# Changes to a minibinder against a CENP-V/GFA domain-containing protein

The target is a CENP-V/GFA domain-containing protein, possibly just one domain of it, and the binder is a helical miniprotein of 81 residues.

Target sequence: MLTGTCHCGAAHWMLEGDPGPVTACNCTLCRRYGTLWAYDYVDERIRVSGPMGSYTRAGQEDPSLEILFCPRCACVLGWRGLRASASGRRRMAVNVRLAPPEAVADLPIDHFDGLDTYDDLPRDGRCVRDMWF

Starting binder: GYTVSDVLDVLEAAMNNPEKEENAEYYEAQLRERVANLEASKKEAARLRKVLQDYHPMDEVAKRLLKIIKEALDAWEARNQ

Predicted structure:
Amino acid sequence: MLTGTCHCGAAHWMLEGDPGPVTACNCTLCRRYGTLWAYDYVDERIRVSGPMGSYTRAGQEDPSLEILFCPRCACVLGWRGLRASASGRRRMAVNVRLAPPEAVADLPIDHFDGLDTYDDLPRDGRCVRDMWF
Amino acid sequence: GYTVSDVLDVLEAAMNNPEKEENAEYYEAQLRERVANLEASKKEAARLRKVLQDYHPMDEVAKRLLKIIKEALDAWEARNQ
């Protein structure tokens, strides 16, 4: 089980099992946060706790997700999908930068071009530890 | 023809199916049919573009579906200058 904690300690996420490769997305929102996403579903492998702020993309009339952040220290914990299926499943991601560094350091990076092509760029051999700088 | 809502319905059905990998070819085919026969106003096409830009795919099937929509929308916009 992997956990992430915001800087002030008030907000947390937990992820059961292997986080897998993480995604670095270059869309206008994700690049500003510098987040590294591990994906699952709300209340399946991911649980969140503590106070949460919510942000949806400015100018979007039909948002598909909300950014979850700690309202005290501003750390981005993840995102949560706003559209649930008929089965009630909602998409979710956690920001692995909030996990203990040694627990995630060797995870490979999927460099996703969310700005333009919606394709992965070729992997360049970097892992999470290489994205801290 | 199909509407923007018909396209989004296929996308949402696929994204929330736990067996989408086993059914990937089905969803891709359904999506391609709808986008090839898409009947939309400029306002509706702009709405689809914004939904696409705000969508974060979780897996390879999801990425392929979004790419299908993106490419079709680019072609639609070129034809409807």

The site centres on a pocket formed by the target's C30, L65 and W79, with Y39, Y41, R91 and F112 nearby. Two target loops complete it, one running from R57 to S64 and the other carrying Y118 beside the acidic D119 and D120. The binder meets this surface mainly with helix 3, helix 4 and the loop between them.

All structures and outcomes here are computed, so a gain or loss in binding is a prediction rather than a measurement. Each mutant is made from the best design so far and compared with it.

## H56I

This mutant scores far below the starting design. The binder's H56, in the loop after helix 3, rests against the target's C30, L65 and W79, and its backbone hydrogen-bonds to R91. With isoleucine, the binder cannot be placed reliably. The pocket looks hydrophobic, but a branched aliphatic group is apparently a poor substitute for the flat, polar ring.

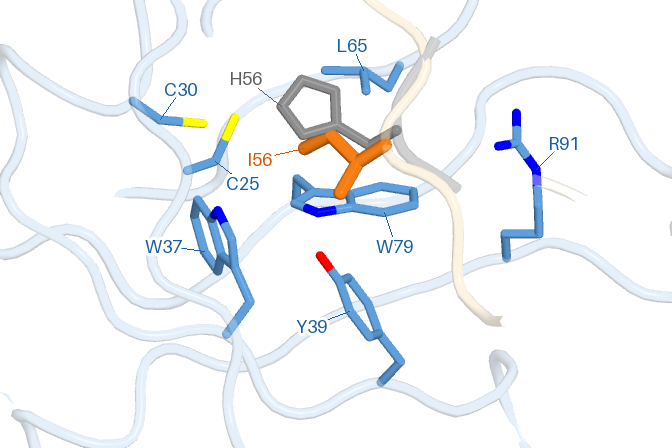
H56I near the target's C30, L65, W79 and R91, with the old side chain gray, the new one orange and target residues blue. These views use one predicted model apiece and draw its polar contacts as dashes; some don't hold up in repeat predictions, and the text doesn't count them.

## K67R

K67R scores above the starting design and is carried forward. The lysine on helix 4 already forms a salt bridge with the target's D119. Arginine keeps it, and also lies against the target's Y118 and hydrogen-bonds to that residue's backbone. Its broad guanidinium group, with several hydrogen-bond donors, probably lets one side chain serve both neighbours.

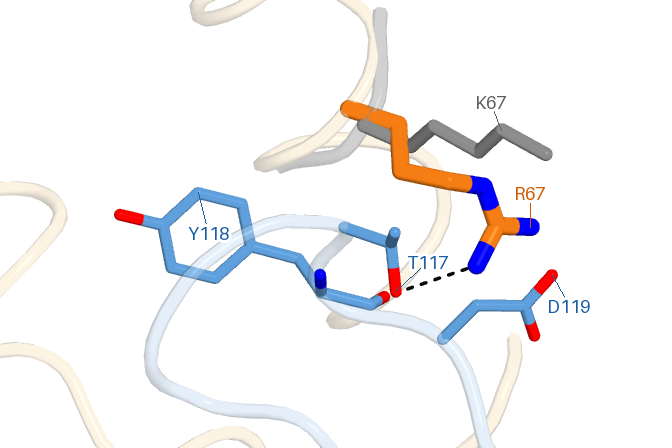
K67R beside the target's T117, Y118 and D119.

## K63R

The mutant scores about level with the best design so far, so lysine stays. Either residue at this helix 4 position touches the target's F112 and pairs with D120. Arginine packs less against D120, and the binder's D54 loses a backbone hydrogen bond to the target's S64, with little net effect.

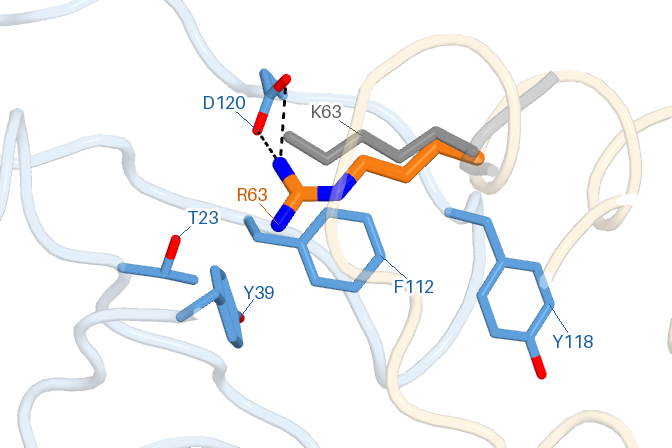
K63R with the target's F112, Y118 and D120.

## K20Y

Tyrosine here scores below the best design so far. The binder's K20, on helix 2, only grazes the target's Y41, and the ring finds no lasting partner. Elsewhere, binder residues P18, V51 and Y55 lose contact with the target's R89, D62 and S64, respectively, which suggests a shift in how the binder sits.

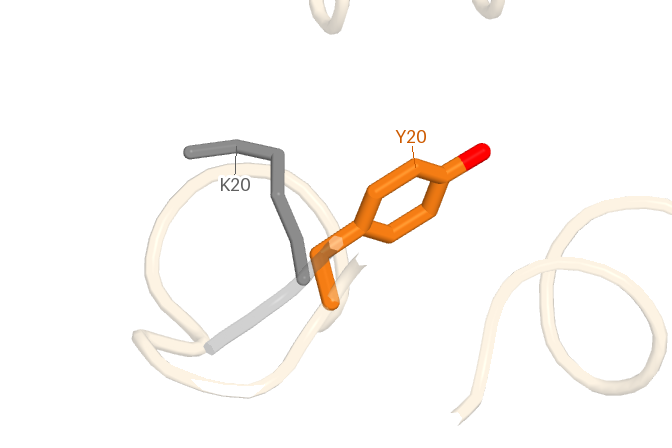
K20Y, with the old binder laid onto the new pose and no target residue close enough to draw.

## D54T

D54T scores far below the best design so far. The aspartate on helix 3 forms a salt bridge with the target's R57, touches Q60 and hydrogen-bonds to both the side chain and backbone of S64. The mutant gives no dependable complex, probably because neutral, branched threonine cannot reproduce the carboxylate's network.

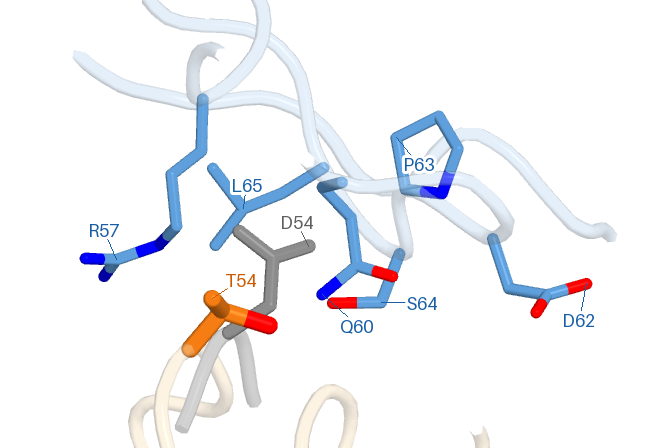
D54T laid onto the earlier pose, near the target's R57, Q60 and S64.

## H56W

With tryptophan, the design scores far below the best so far. Histidine's fit against the target's C30, L65 and W79 gives way to an uncertain placement of the whole binder. The double ring may be too large. Taken with isoleucine, this suggests that shape and polarity matter more here than hydrophobicity alone.

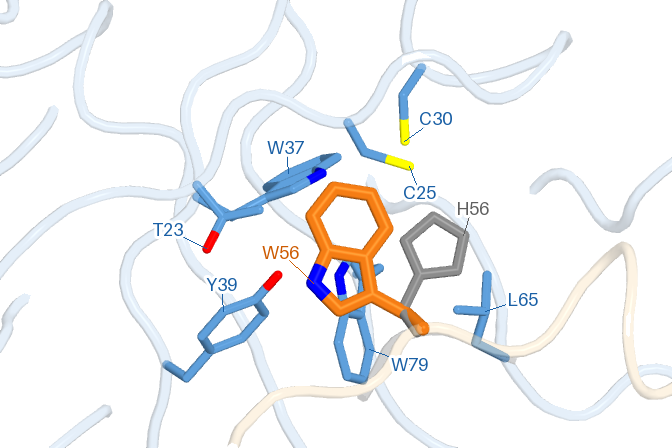
H56W superimposed on the earlier pose, among the target's C30, L65 and W79.

## E12D

This change scores above the best design so far and is kept alongside K67R. Both acids, on helix 1, lie against the target's R83 and form a salt bridge with it. The binder's P18 gains contact with the target's Y41, while the binder's D54 loses some hydrogen bonding to the target's S64. A shorter acid may hold the bridge with less flexibility, but the contacts do not clearly explain the gain.

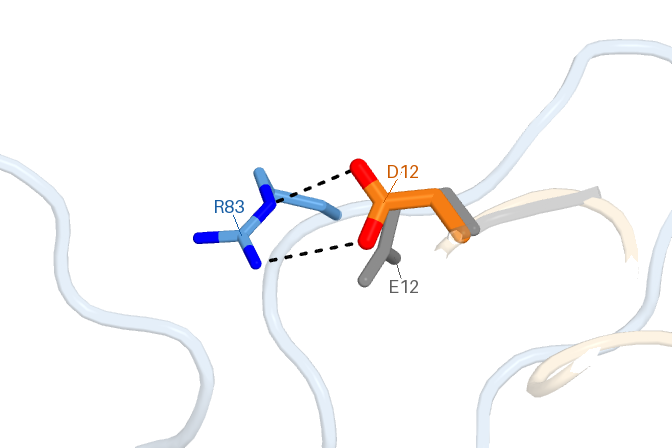
E12D next to the target's R83.

## R47K

R47K scores much the same as the best design so far and is not adopted. Arginine on helix 3 pairs with the target's D62, whereas lysine hardly reaches it. That salt bridge therefore seems to contribute little.

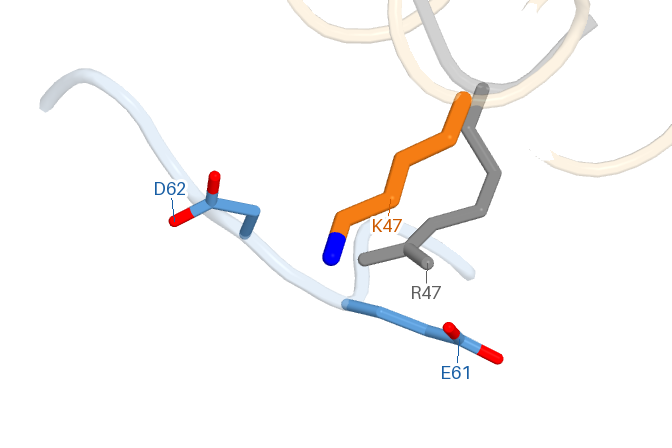
R47K near the target's E61 and D62.

## K70L

The leucine mutant scores below the best design so far. Both side chains lean from helix 4 onto the target's Y118. The binder's Q53 gains a backbone hydrogen bond to that tyrosine, and the binder's Y55 trades packing against the target's R91 for a hydrogen bond to R83. These mixed shifts leave the cause unclear.

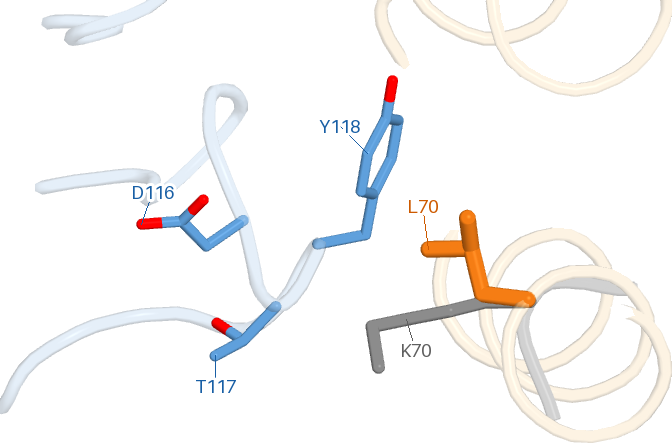
K70L beside the target's D116, T117 and Y118.

## M58W

M58W scores far below the best design so far. Methionine, in the same binder loop as H56, lies across the target's Y39, D40, Y41 and R91. No convincing complex emerges with tryptophan, whose rigid bulk probably cannot follow this surface as a flexible chain can.

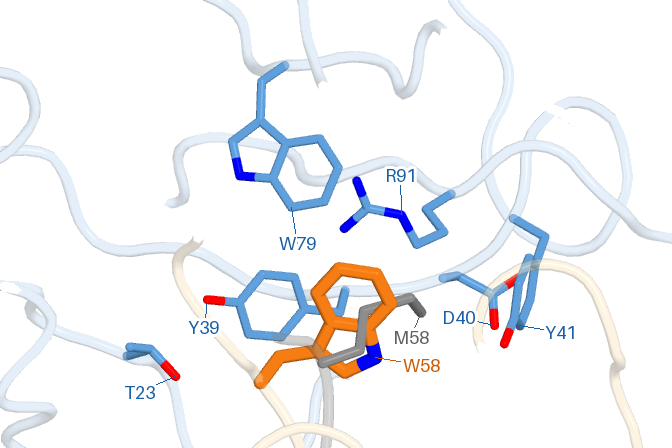
M58W laid onto the earlier pose, with the target's Y39, D40, Y41 and R91.

## M58H

Histidine scores below the best design so far. It keeps methionine's contacts with the target's Y39 and R91 and hydrogen-bonds to Y41, but gives up packing against D40 and Y41. The binder's D54 also parts from the target's Q60. The new polar bond seems not to repay the loss of methionine's adaptable fit.

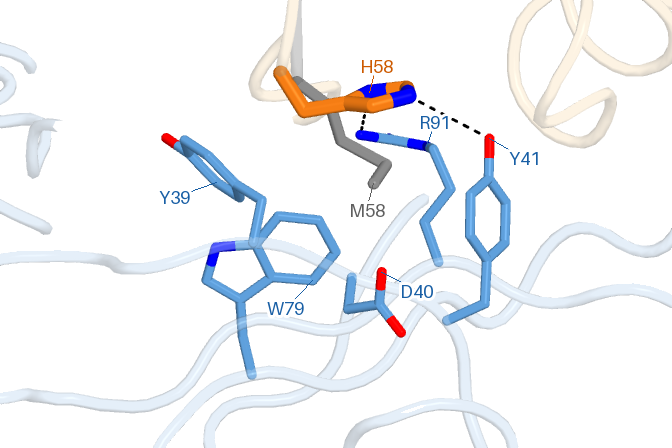
M58H among the target's Y39, D40, Y41 and R91.

## R67E

The charge reversal scores far below the best design so far. Arginine engages the target's Y118 and D119, whereas glutamate leaves the binder without a trustworthy position. It cannot donate the hydrogen bond to the Y118 backbone, and D119 probably repels it.

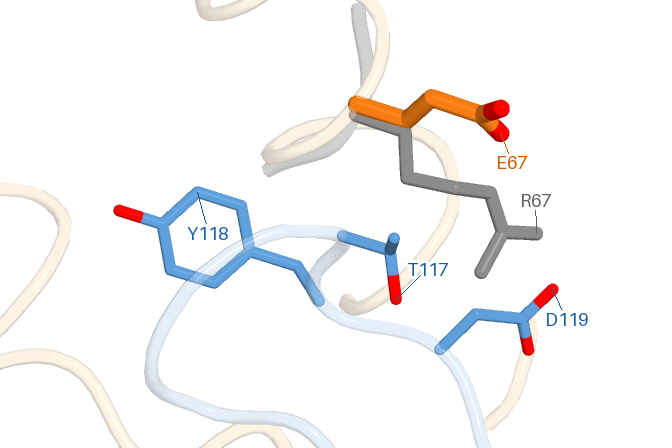
R67E near the target's T117, Y118 and D119.

## Y55G

This mutant scores far below the best design so far. The tyrosine at the end of helix 3 touches the target's S64, R83 and R91, and its backbone hydrogen-bonds to R91. With glycine, the modelled complex becomes unreliable. The ring's packing is gone, and the extra flexibility may also unsettle the binder's adjacent H56.

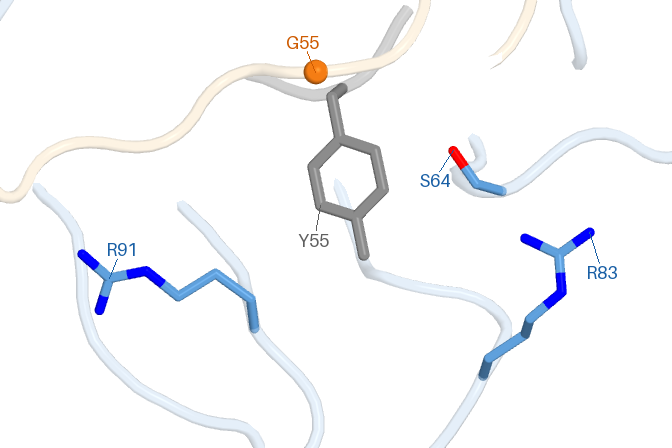
Y55G with the target's S64, R83 and R91.

## R67P

Proline scores far below the best design so far. Arginine's hold on the target's Y118 and D119 is removed, and no clear binding arrangement remains. Proline lacks both the charge and a backbone amide hydrogen, so it may distort helix 4 as well.

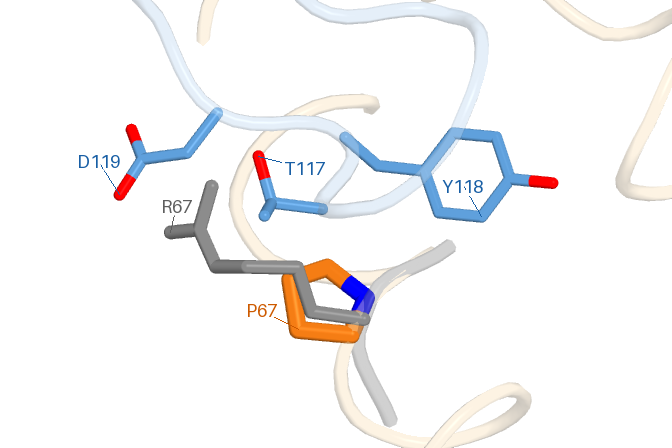
R67P superimposed on the earlier pose, beside the target's Y118 and D119.

## V51E

V51E scores below the best design so far. Valine on helix 3 sits against the target's D62, while glutamate only brushes Q60, D62 and R83. The binder's R47 also loses its bridge to D62. Lost packing and an acid near an acid plausibly outweigh the hydrogen bonds gained by the binder's N16, D54 and Y55.

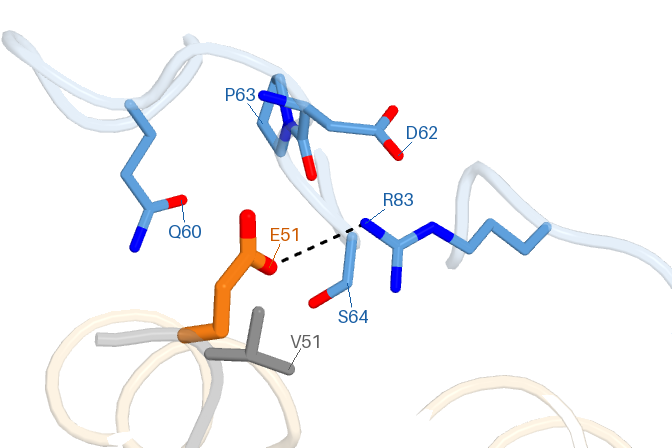
V51E near the target's Q60, D62 and R83.

## D54T in the E12D background

Here D54T scores far below the best design so far. The binder's aspartate now bonds less extensively to the target's S64, but still reaches its backbone and pairs with R57. Threonine again yields no reliable placement, consistent with a need for the carboxylate in both backgrounds.

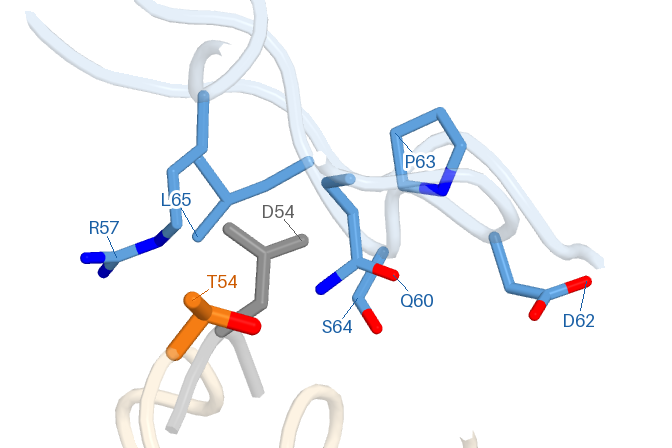
D54T overlaid on the earlier pose, with the target's R57, Q60 and S64.

## K63A

The alanine mutant scores far below the best design so far. The binder's lysine lies along the target's F112 and forms a salt bridge with D120. Alanine offers neither reach nor charge, and the complex becomes uncertain. Since arginine is tolerated, a long, positive side chain seems to be the requirement.

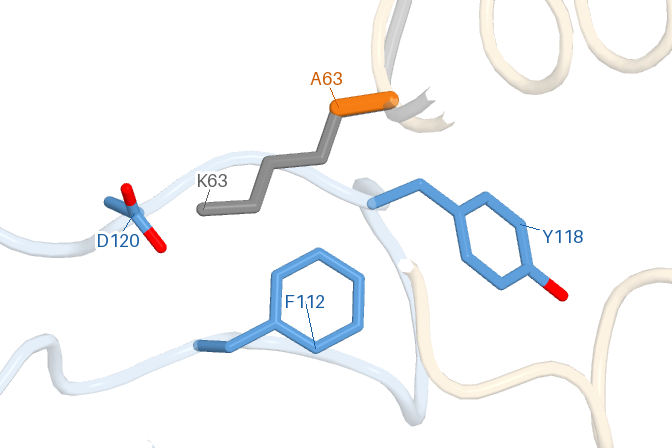
K63A with the target's F112, Y118 and D120.

## R67M

R67M scores far below the best design so far. Methionine still touches the target's Y118 and D119, but loses the salt bridge and the hydrogen bond. The binder's D54 regains a hydrogen bond to the target's S64 without making up the difference. Because packing survives, this points to arginine's polar interactions as its main contribution.

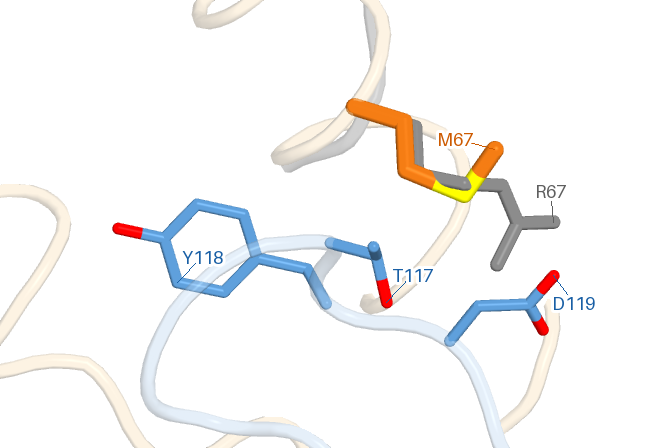
R67M beside the target's T117, Y118 and D119.

## N17D

Aspartate scores above the best design so far and is kept. In the loop after helix 1, asparagine skims the target's Y41, while aspartate skims R89. The binder's L8 gains contact with the target's R83, but binder residues N16, P18 and R47 lose their links to the target's R83, Y41 and D62, respectively. Attraction to R89 may help, though so faint a contact cannot settle the matter.

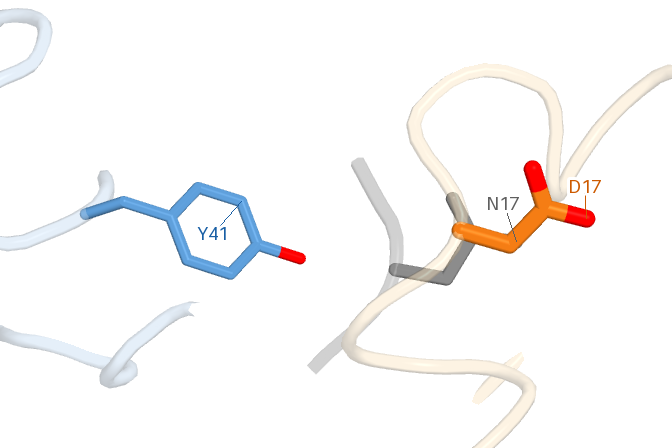
N17D near the target's Y41.

## The design with E12D, N17D and K67R

The best design overall carries these three changes and scores far above the start, with a confidently predicted interface.

Final binder: GYTVSDVLDVLDAAMNDPEKEENAEYYEAQLRERVANLEASKKEAARLRKVLQDYHPMDEVAKRLLRIIKEALDAWEARNQ

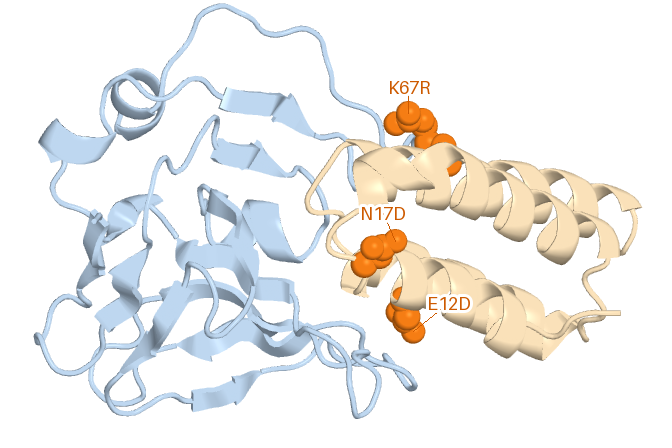
The whole final complex, with the target pale blue, the binder pale orange and the side chains that differ from the start as orange spheres.

## What this target wants from a binder

The predictions favor an interface built around the end of helix 3 and the following loop. Binder position 54 prefers aspartate for the target's R57 and S64, and position 55 a tyrosine against the target's R91. Histidine at binder position 56 suits the target's C30, L65 and W79, while flexible methionine at 58 suits the target's strand from Y39 to Y41.

On helix 4, they favor long, positive side chains: lysine or arginine at 63 for the target's F112 and D120, arginine at 67 for its Y118 and D119, and lysine over leucine at 70. Aspartates at binder positions 12 and 17, near the target's R83 and R89, are preferred for less certain reasons, as is lysine over tyrosine at 20. Position 47 accepts arginine or lysine.

The predictions argue against an acid at binder position 51 or 67, tryptophan at 56 or 58, and branched replacements at 54 or 56. They also disfavor stripping the side chain from 55 or removing the positive charge at 63 or 67.